# A nanobody against the strands and helix of a DUF1488 protein

The site on this DUF1488 domain-containing protein from Stenotrophomonas posed a problem of mixed chemistry. Its strands and neighbouring helix displayed hydrophobic side chains among acidic and basic ones, so a binder had to cover nonpolar surface without stranding charged groups away from water.

Target sequence: MTTYSAIHFNVSIETSGTDPFVARGFVHPQKSMEPLRQVFGEGATKAEAIAAARQMADLAASEMWLDPRYKRHID

Starting nanobody (VHH): QVQLQESGGGLVQPGGSLRLSCAASGRISSNSAMSWFRQAPGKEREFVAVALGRSGATFYADSVQGRFTVSRDDAKNTVYLQMNSLKPEDTAVYYCAIQDISSPSRYEEYWGQGTQVTVSA

A model of the two together, with the target as the first chain:
């Protein structure tokens, strides 16, 4: 599992499977591991699955930052 | 815009089975993720299962692995959840969701209104 910052959220990604690989991305507050959203990616390699999930997670985080429903999880 | 319509919920005894369907209207890419989540009273919504469009890969929460099967029919824009060996702990409102990138930098996420599943003696 890898964790990185996306806007005002953190993203954690884990992988499973072997053909295809599946990646689950969890977008969560920076102060908590409680996930606010889950996104998914897939690929023939672990790196491809992670890249697909990361693309979706980064876009999701950008929309969450602008969405009033998620504002209390920022700061 | 995509609208999701869930069906198939109901009351069932422990050990029983139900099949949920979620039909989507509108355009959905073949790379979308179609998933099921559930929310029991007083609890946070939790992931149940996902069917990925590009490969058909599926993934399940540990609590349902081996009992639930997710599948999708892309020709009908429909995702299904076959629930076997149901337990009282499976009681929840089940939501389908679709997550898609509809253009190079636009993330889209759609949710159904939910269908109630109650597992009780």
């Amino acid at each position: 599992m890898t964790t990185y910052s996306a806007i005002h959220f953190n993203v954690s990604i884990e992988t499973s499977g072997t053909d295809p690989f599946v990646a689950r991305g969890f977008v969560h507050p920076q102060k908590s591991m409680e996930p606010l959203r889950q996104v998914f990616g897939e690929g023939a390699t672990k790196a491809e699955a992670i890249a697909a999930a990361r693309q979706m997670a980064d876009l999701a985080a950008s929309e969450m930052w602008l969405d009033p429903r998620y504002k209390r999880h920022i700061d | 815009q995509v609208q999701l319509q869930e069906s198939g919920g109901g009351l069932v005894q422990p050990g029983g089975s139900l099949r949920l369907s979620c039909a989507a209207s509108g355009r959905i890419s073949s790379n979308s993720a179609m998933s099921w989540f559930r929310q029991a009273p007083g609890k946070e919504r939790e992931f149940v299962a996902v069917a990925l469009g590009r490969s058909g890969a599926t993934f399940y929460a540990d609590s349902v692995q081996g009992r639930f099967t997710v599948s999708r029919d892309d020709a009908k824009n429909t995702v299904y959840l076959q629930m076997n060996s149901l337990k009282p702990e499976d009681t929840a409102v089940y939501y389908c969701a679709i997550q898609d990138i509809s253009s190079p930098s636009r993330y889209e996420e759609y949710w159904g209104q939910g269908t109630q599943v109650t597992v009780s003696a």

Nothing here was measured: the structures and all effects on binding came from computational prediction. Residues are numbered sequentially along each chain, not by an antibody scheme. Every mutation was in the binder, and each mutant was compared with the parent sequence, the best design up to that point.

## CDR2 and the target's strands

The first mutation, F59Y, added a hydroxyl to a CDR2 ring that rested on the target's Ser16 and Arg24. It was predicted to be neutral and was not kept. Tyrosine preserved both contacts and reached the target's Val22, while the binder's Tyr107 lost touch with Val39. The hydroxyl apparently fitted but contributed little.

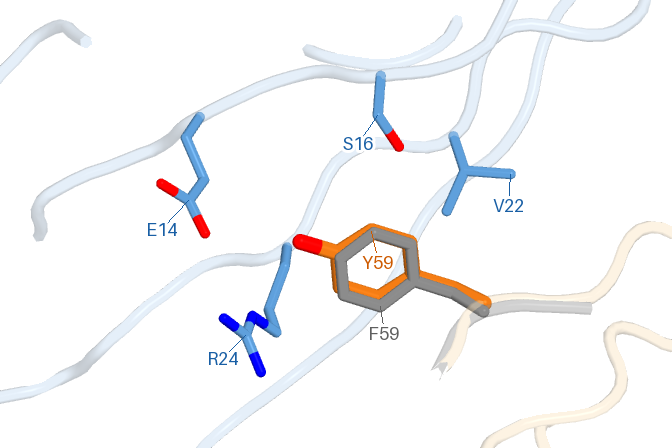
F59Y beside target Glu14, Ser16, Val22 and Arg24, with the old side chain gray, the new one orange and target residues blue. Each close-up shows one of several predicted models, with close polar atoms joined by dashes; the text counts only contacts that most of the models share.

L52R replaced a leucine lying against the target's Val22, Phe40 and Glu42. Computed binding went down, and the mutant could not be placed reliably. Although arginine might have paired with Glu42, losing a hydrophobic partner for the other two residues probably mattered more.

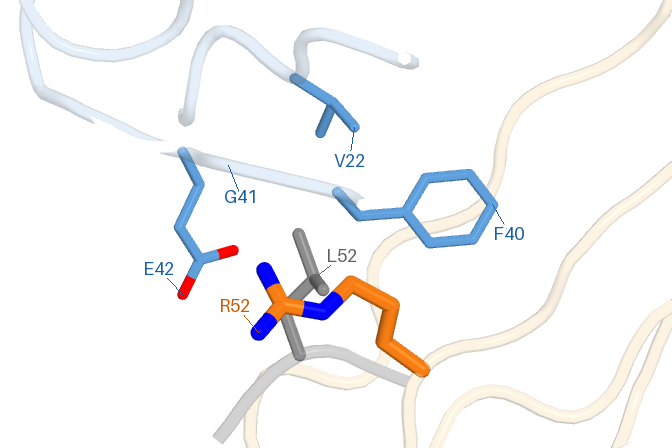
L52R with target Val22, Phe40, Gly41 and Glu42.

R54Y and F59H came together, altering an arginine whose backbone hydrogen-bonded to the target's Glu42 and the ring over Ser16 and Arg24. The mutant was a poorer predicted binder. Its orientation was uncertain, and neither mutation could be singled out.

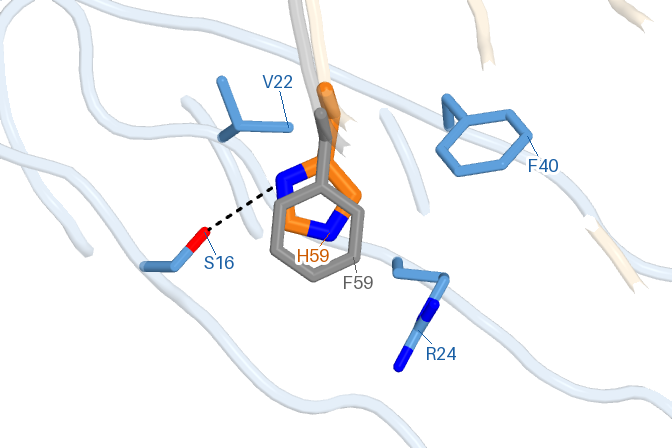
F59H with target Ser16, Val22, Arg24 and Phe40.

G56L put a side chain on a glycine that only grazed the target's Glu42. Predicted affinity was essentially unchanged. Leucine came no closer, suggesting that it pointed away from the interface.

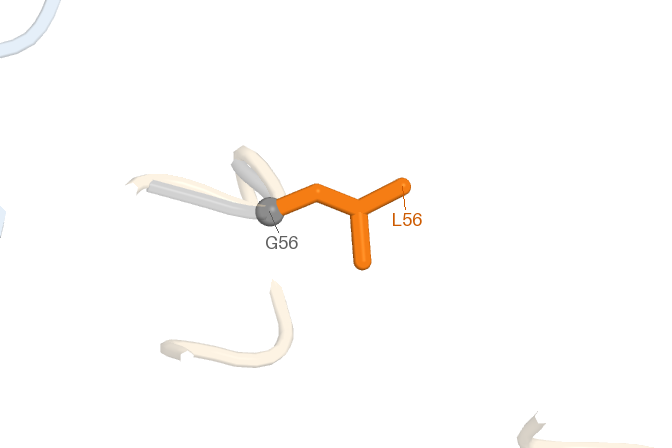
G56L, with no target residue near enough to be drawn.

V50R and F59E introduced charges at a valine touching the target's Phe40 and at the ring over Ser16 and Arg24. This mutant was expected to be a weaker binder, and no dependable complex emerged. Crowding Phe40 with a long cation was one plausible cause, though the glutamate could also have contributed.

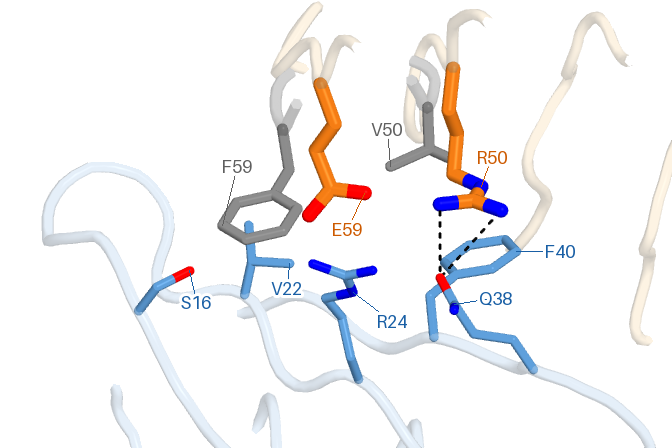
V50R and F59E with target Ser16, Val22, Arg24, Gln38 and Phe40.

## Around Phe40 and the rim of the site

S35W and R106V changed residues that scarcely met the target, the CDR1 serine near Phe40 and the CDR3 arginine near Leu59 and Glu63. Computed binding fell sharply, with no well-defined binding mode. Tryptophan may have been too large for the space beside Phe40, but the valine also removed a positive charge near Glu63.

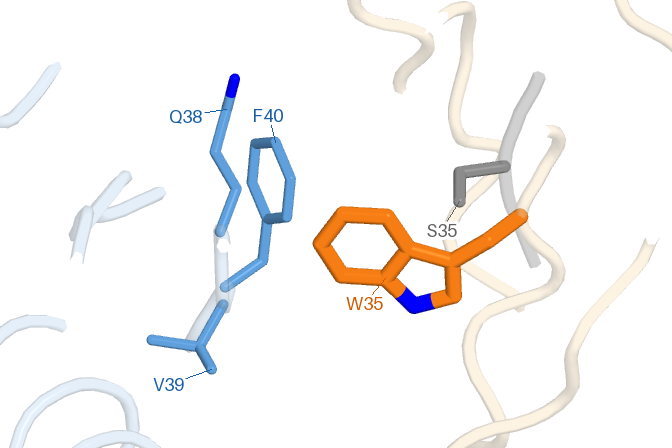
S35W with target Gln38, Val39 and Phe40.

F59Q exchanged the ring on the target's Ser16 and Arg24 for an amide. The predicted effect was neutral. Glutamine kept both contacts and hydrogen-bonded to Ser16, while the binder's Arg54 and Ser55 lost their backbone bonds to Glu42. Gains and losses may have cancelled; an aromatic ring did not appear essential here.

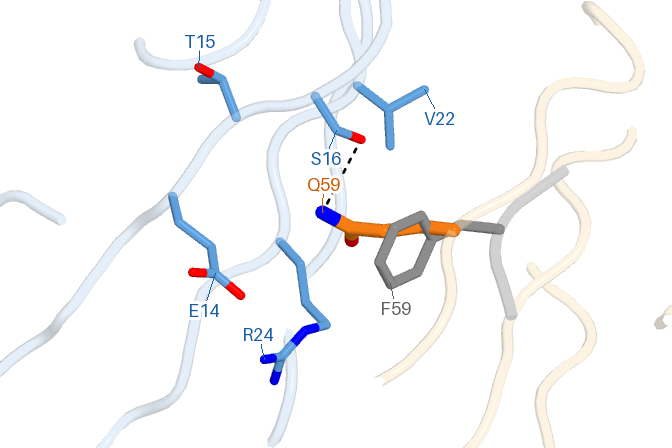
F59Q with target Glu14, Thr15, Ser16, Val22 and Arg24.

V50I lengthened the valine against the target's Phe40, and the accompanying S105R replaced a serine at the fringe of Leu59. Predicted affinity decreased, and the complex was poorly defined. Even one extra carbon might have crowded Phe40, although the arginine's share was unknown.

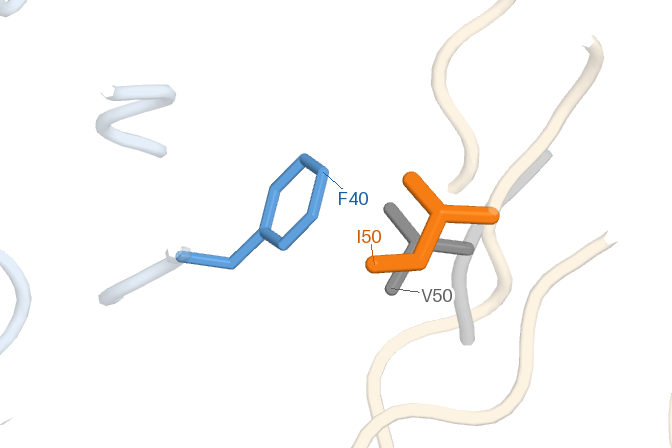
V50I with target Phe40.

S105Y and E109Q altered that same serine and a glutamate salt-bridged to the target's Arg37. Computed binding held roughly level, so neither was retained. The bridge vanished, the tyrosine made little contact, and the nanobody shifted. New hydrogen bonds, from its Ser35 to the target's Gln38 and from its Glu44 to the Met33 backbone, may have compensated.

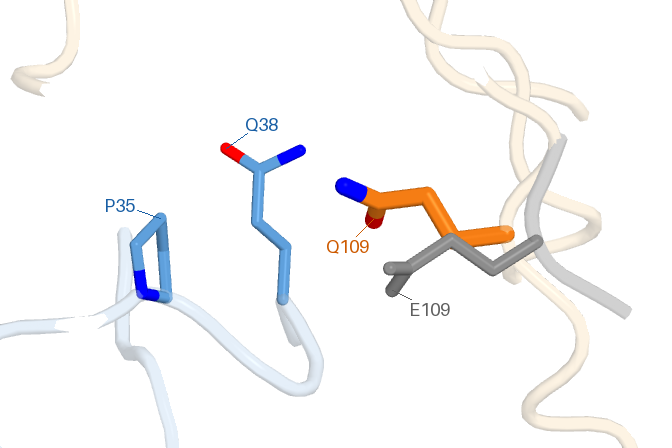
E109Q with target Pro35 and Gln38, the old binder overlaid on the new pose.

## The Pro20–Glu42 edge and the adjoining contacts

A57F enlarged an alanine that sat against the target's Pro20. The mutation was predicted to be deleterious and left no trustworthy arrangement of the two proteins. The CDR2 turn probably lay too close to the target to accommodate a ring.

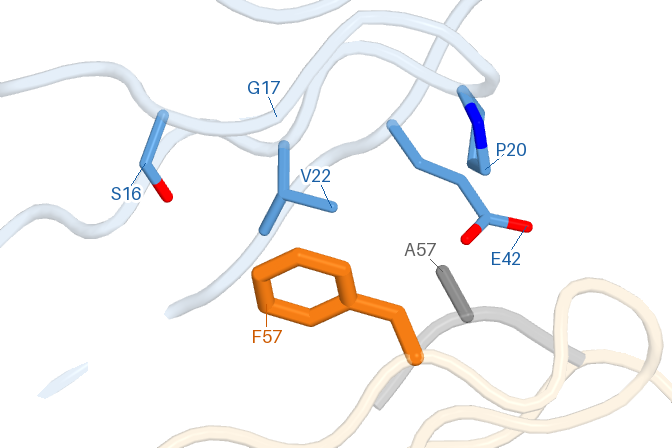
A57F with target Ser16, Gly17, Pro20, Val22 and Glu42.

S55A removed the hydroxyl from a serine that touched the target's Pro20 and hydrogen-bonded to Glu42 through both side chain and backbone. Predicted affinity increased, and this mutant became the parent sequence. Alanine lay against both residues and kept the backbone bond, while the binder's Gly56 and Ala57 gained backbone bonds to Glu42. Giving up one side-chain interaction seemed to let the whole turn gather around the glutamate.

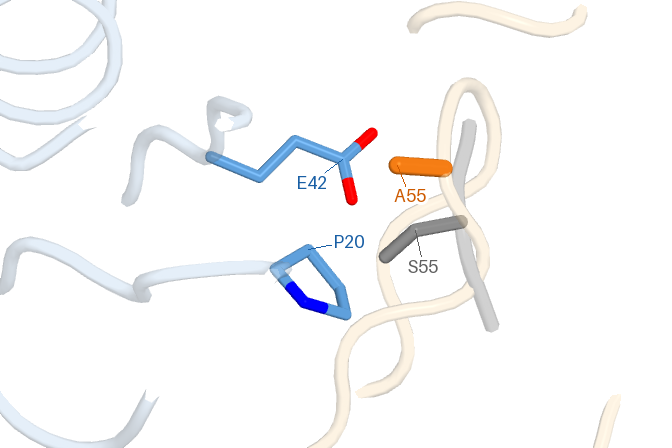
S55A with target Pro20 and Glu42.

A57G trimmed the alanine now touching the target's Pro20 and Glu42, while I101R replaced a CDR3 isoleucine on the helix residues Gln55, Met56 and Leu59. The pair was predicted to be beneficial, and both were carried forward. Glycine retained only the backbone bond to Glu42. Arginine gave up Met56 but still lay along Gln55 and Leu59 and hydrogen-bonded to the former, as suits a long chain with a polar tip. Elsewhere, the binder's Ser35 settled against Phe40, while its Gly56 and Gln99 each lost a hydrogen bond. The gain could not be assigned to either mutation alone.

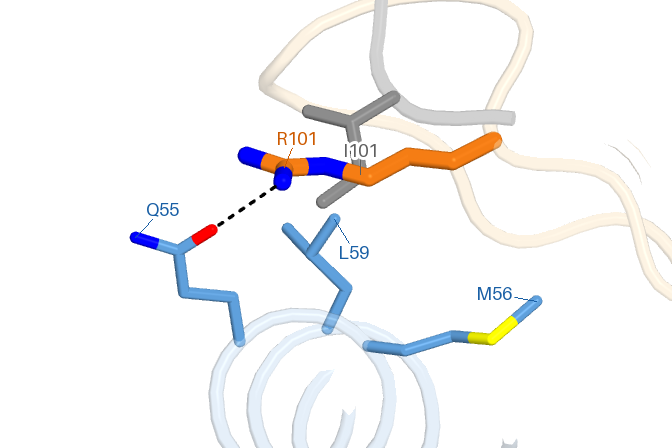
I101R with target Gln55, Met56 and Leu59.

R54H and T58M changed the arginine bonded through its backbone to the target's Glu42 and a threonine barely reaching Val22. Computed binding hardly moved, and the parent sequence stood. Histidine made the same bond and methionine remained peripheral, consistent with a main-chain role for position 54.

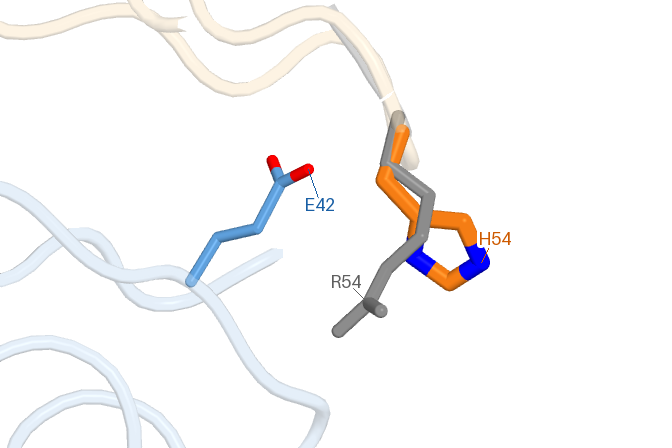
R54H with target Glu42.

## CDR3 and the groove beside the helix

P104G replaced a proline that brushed the target's Leu59, and E108I a glutamate with no persistent target contact. The mutant was expected to be a stronger binder and became the new parent sequence. Neither new residue engaged the target steadily, so direct contacts did not explain the gain. An altered CDR3 conformation was one possibility.

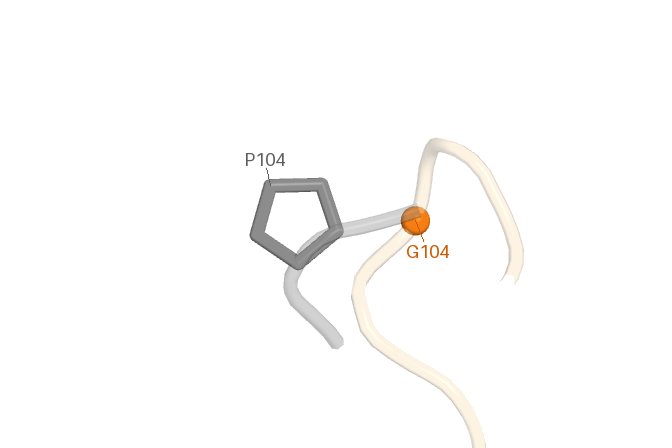
P104G, with the old binder overlaid on the new pose and no target residue near enough to be drawn.

Y107L replaced a tyrosine that contacted the target's Arg37, Met56, Leu59 and Ala60, hydrogen-bonded to the Gln38 backbone, and used its own backbone to bond to Glu63. Computed binding went down. Of these interactions, leucine kept only those with Met56 and Glu63. It presumably lacked the reach and the hydroxyl to span helix and strand.

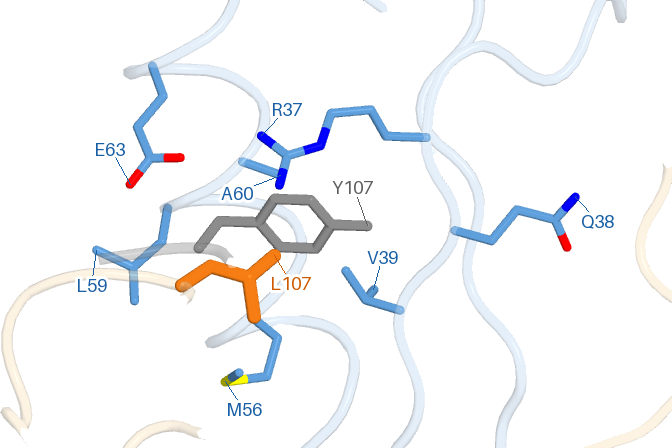
Y107L with target Arg37, Gln38, Val39, Met56, Leu59, Ala60 and Glu63.

Q99V shortened a glutamine lying against the target's Gln38 and Phe40. The result was a much poorer predicted binder with no settled orientation. A short, branched side chain probably could not cover both residues or offer polar interactions nearby.

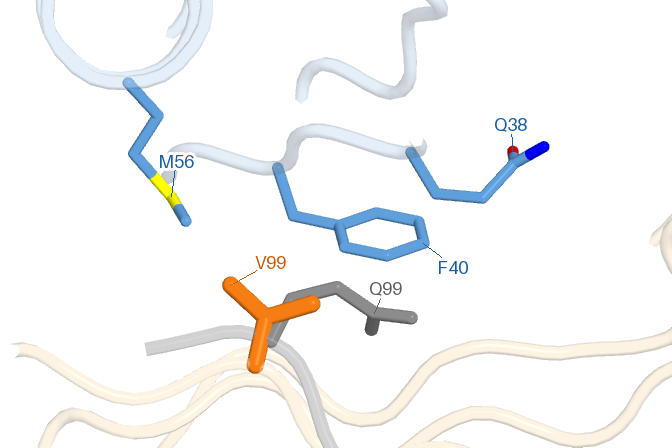
Q99V overlaid on the earlier design's pose, with target Gln38, Phe40 and Met56.

## Both sides of the interface

F59Y returned, now paired with R106W. In this parent sequence the phenylalanine covered the target's Glu14, Thr15, Ser16, Val22 and Arg24, and the arginine formed a salt bridge with Glu63. Predicted affinity decreased steeply. Tyrosine hydrogen-bonded to Glu14 but lost Thr15 and Val22. Tryptophan only skimmed the helix, and the binder's Arg101 and Tyr107 both left Leu59. Since F59Y had been neutral earlier, the lost bridge was the likelier cause, although the background had changed.

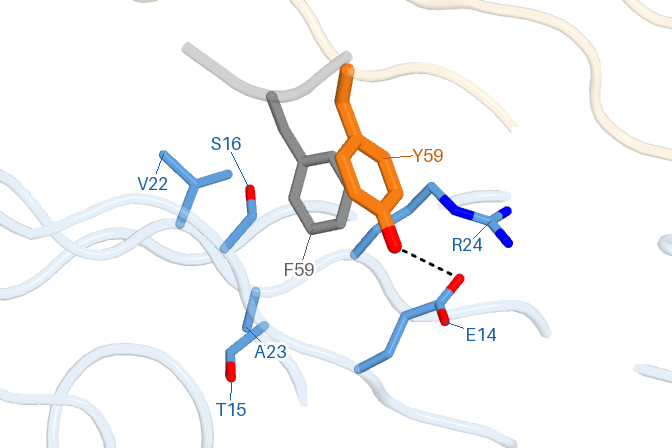
F59Y with target Glu14, Thr15, Ser16, Val22, Ala23 and Arg24.

S35L enlarged the serine now touching the target's Phe40, while F59S shrank the ring spread across the strands. The combination was predicted to be strongly deleterious, and its geometry was unreliable. Crowding at one position and lost coverage at the other were both plausible.

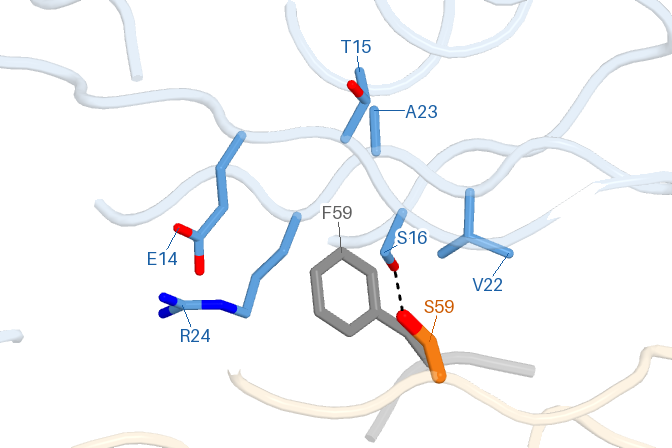
F59S with target Glu14, Thr15, Ser16, Val22, Ala23 and Arg24.

V50Q and R101D replaced the valine on the target's Phe40 and the arginine on Leu59. This mutant was expected to be a far weaker binder and yielded no convincing complex. Both mutations put polar groups against hydrophobic surface, and either could have been responsible.

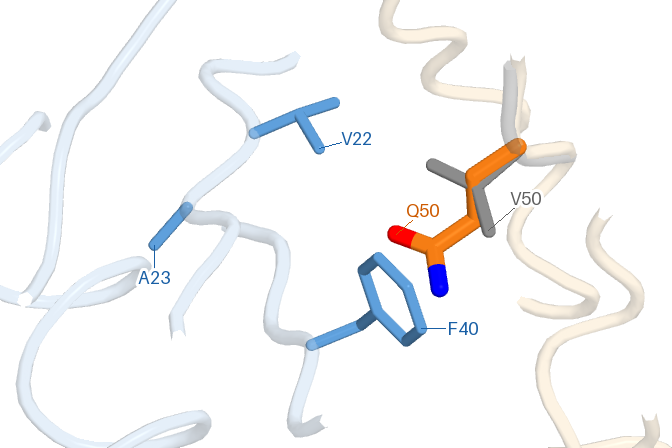
V50Q overlaid on the earlier design's pose, with target Val22, Ala23 and Phe40.

## What the target wants from a binder

The best design carried S55A, A57G, I101R, P104G and E108I. It was a far better predicted binder than the starting nanobody, although its modelled interface was only moderately certain.

Final sequence: QVQLQESGGGLVQPGGSLRLSCAASGRISSNSAMSWFRQAPGKEREFVAVALGRAGGTFYADSVQGRFTVSRDDAKNTVYLQMNSLKPEDTAVYYCAIQDRSSGSRYIEYWGQGTQVTVSA

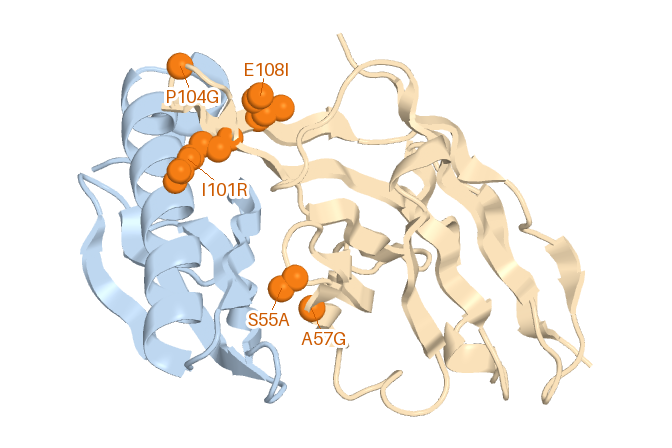
The final complex, with the target pale blue, the binder pale orange and side chains that differ from the start as orange spheres.

The predictions favored a close fit around the target's Phe40, supplied by the binder's Ala33, Ser35, Phe47, Val50, Leu52 and Gln99. Replacing Leu52 with arginine or Gln99 with valine lowered computed binding. So did every mutant with a larger residue at 35 or 50, though each carried a second mutation.

At the target's Pro20 and Glu42, they favored small residues at binder positions 55 and 57, with the backbone making the hydrogen bonds and no ring at 57. On the neighbouring strands, phenylalanine at binder position 59 gave broad coverage, while tyrosine and glutamine were tolerated in the starting background.

Along the helix, the predictions favored the binder's Tyr107 as a bridge to the strand, and were consistent with a long side chain at 101 over Leu59 and an arginine at 106 facing Glu63. The salt bridge from the binder's Glu109 to Arg37 appeared more negotiable. The changes to avoid were added bulk in close-fitting positions, charge against Phe40, and shortening of the CDR3 side chains that touched several target residues at once.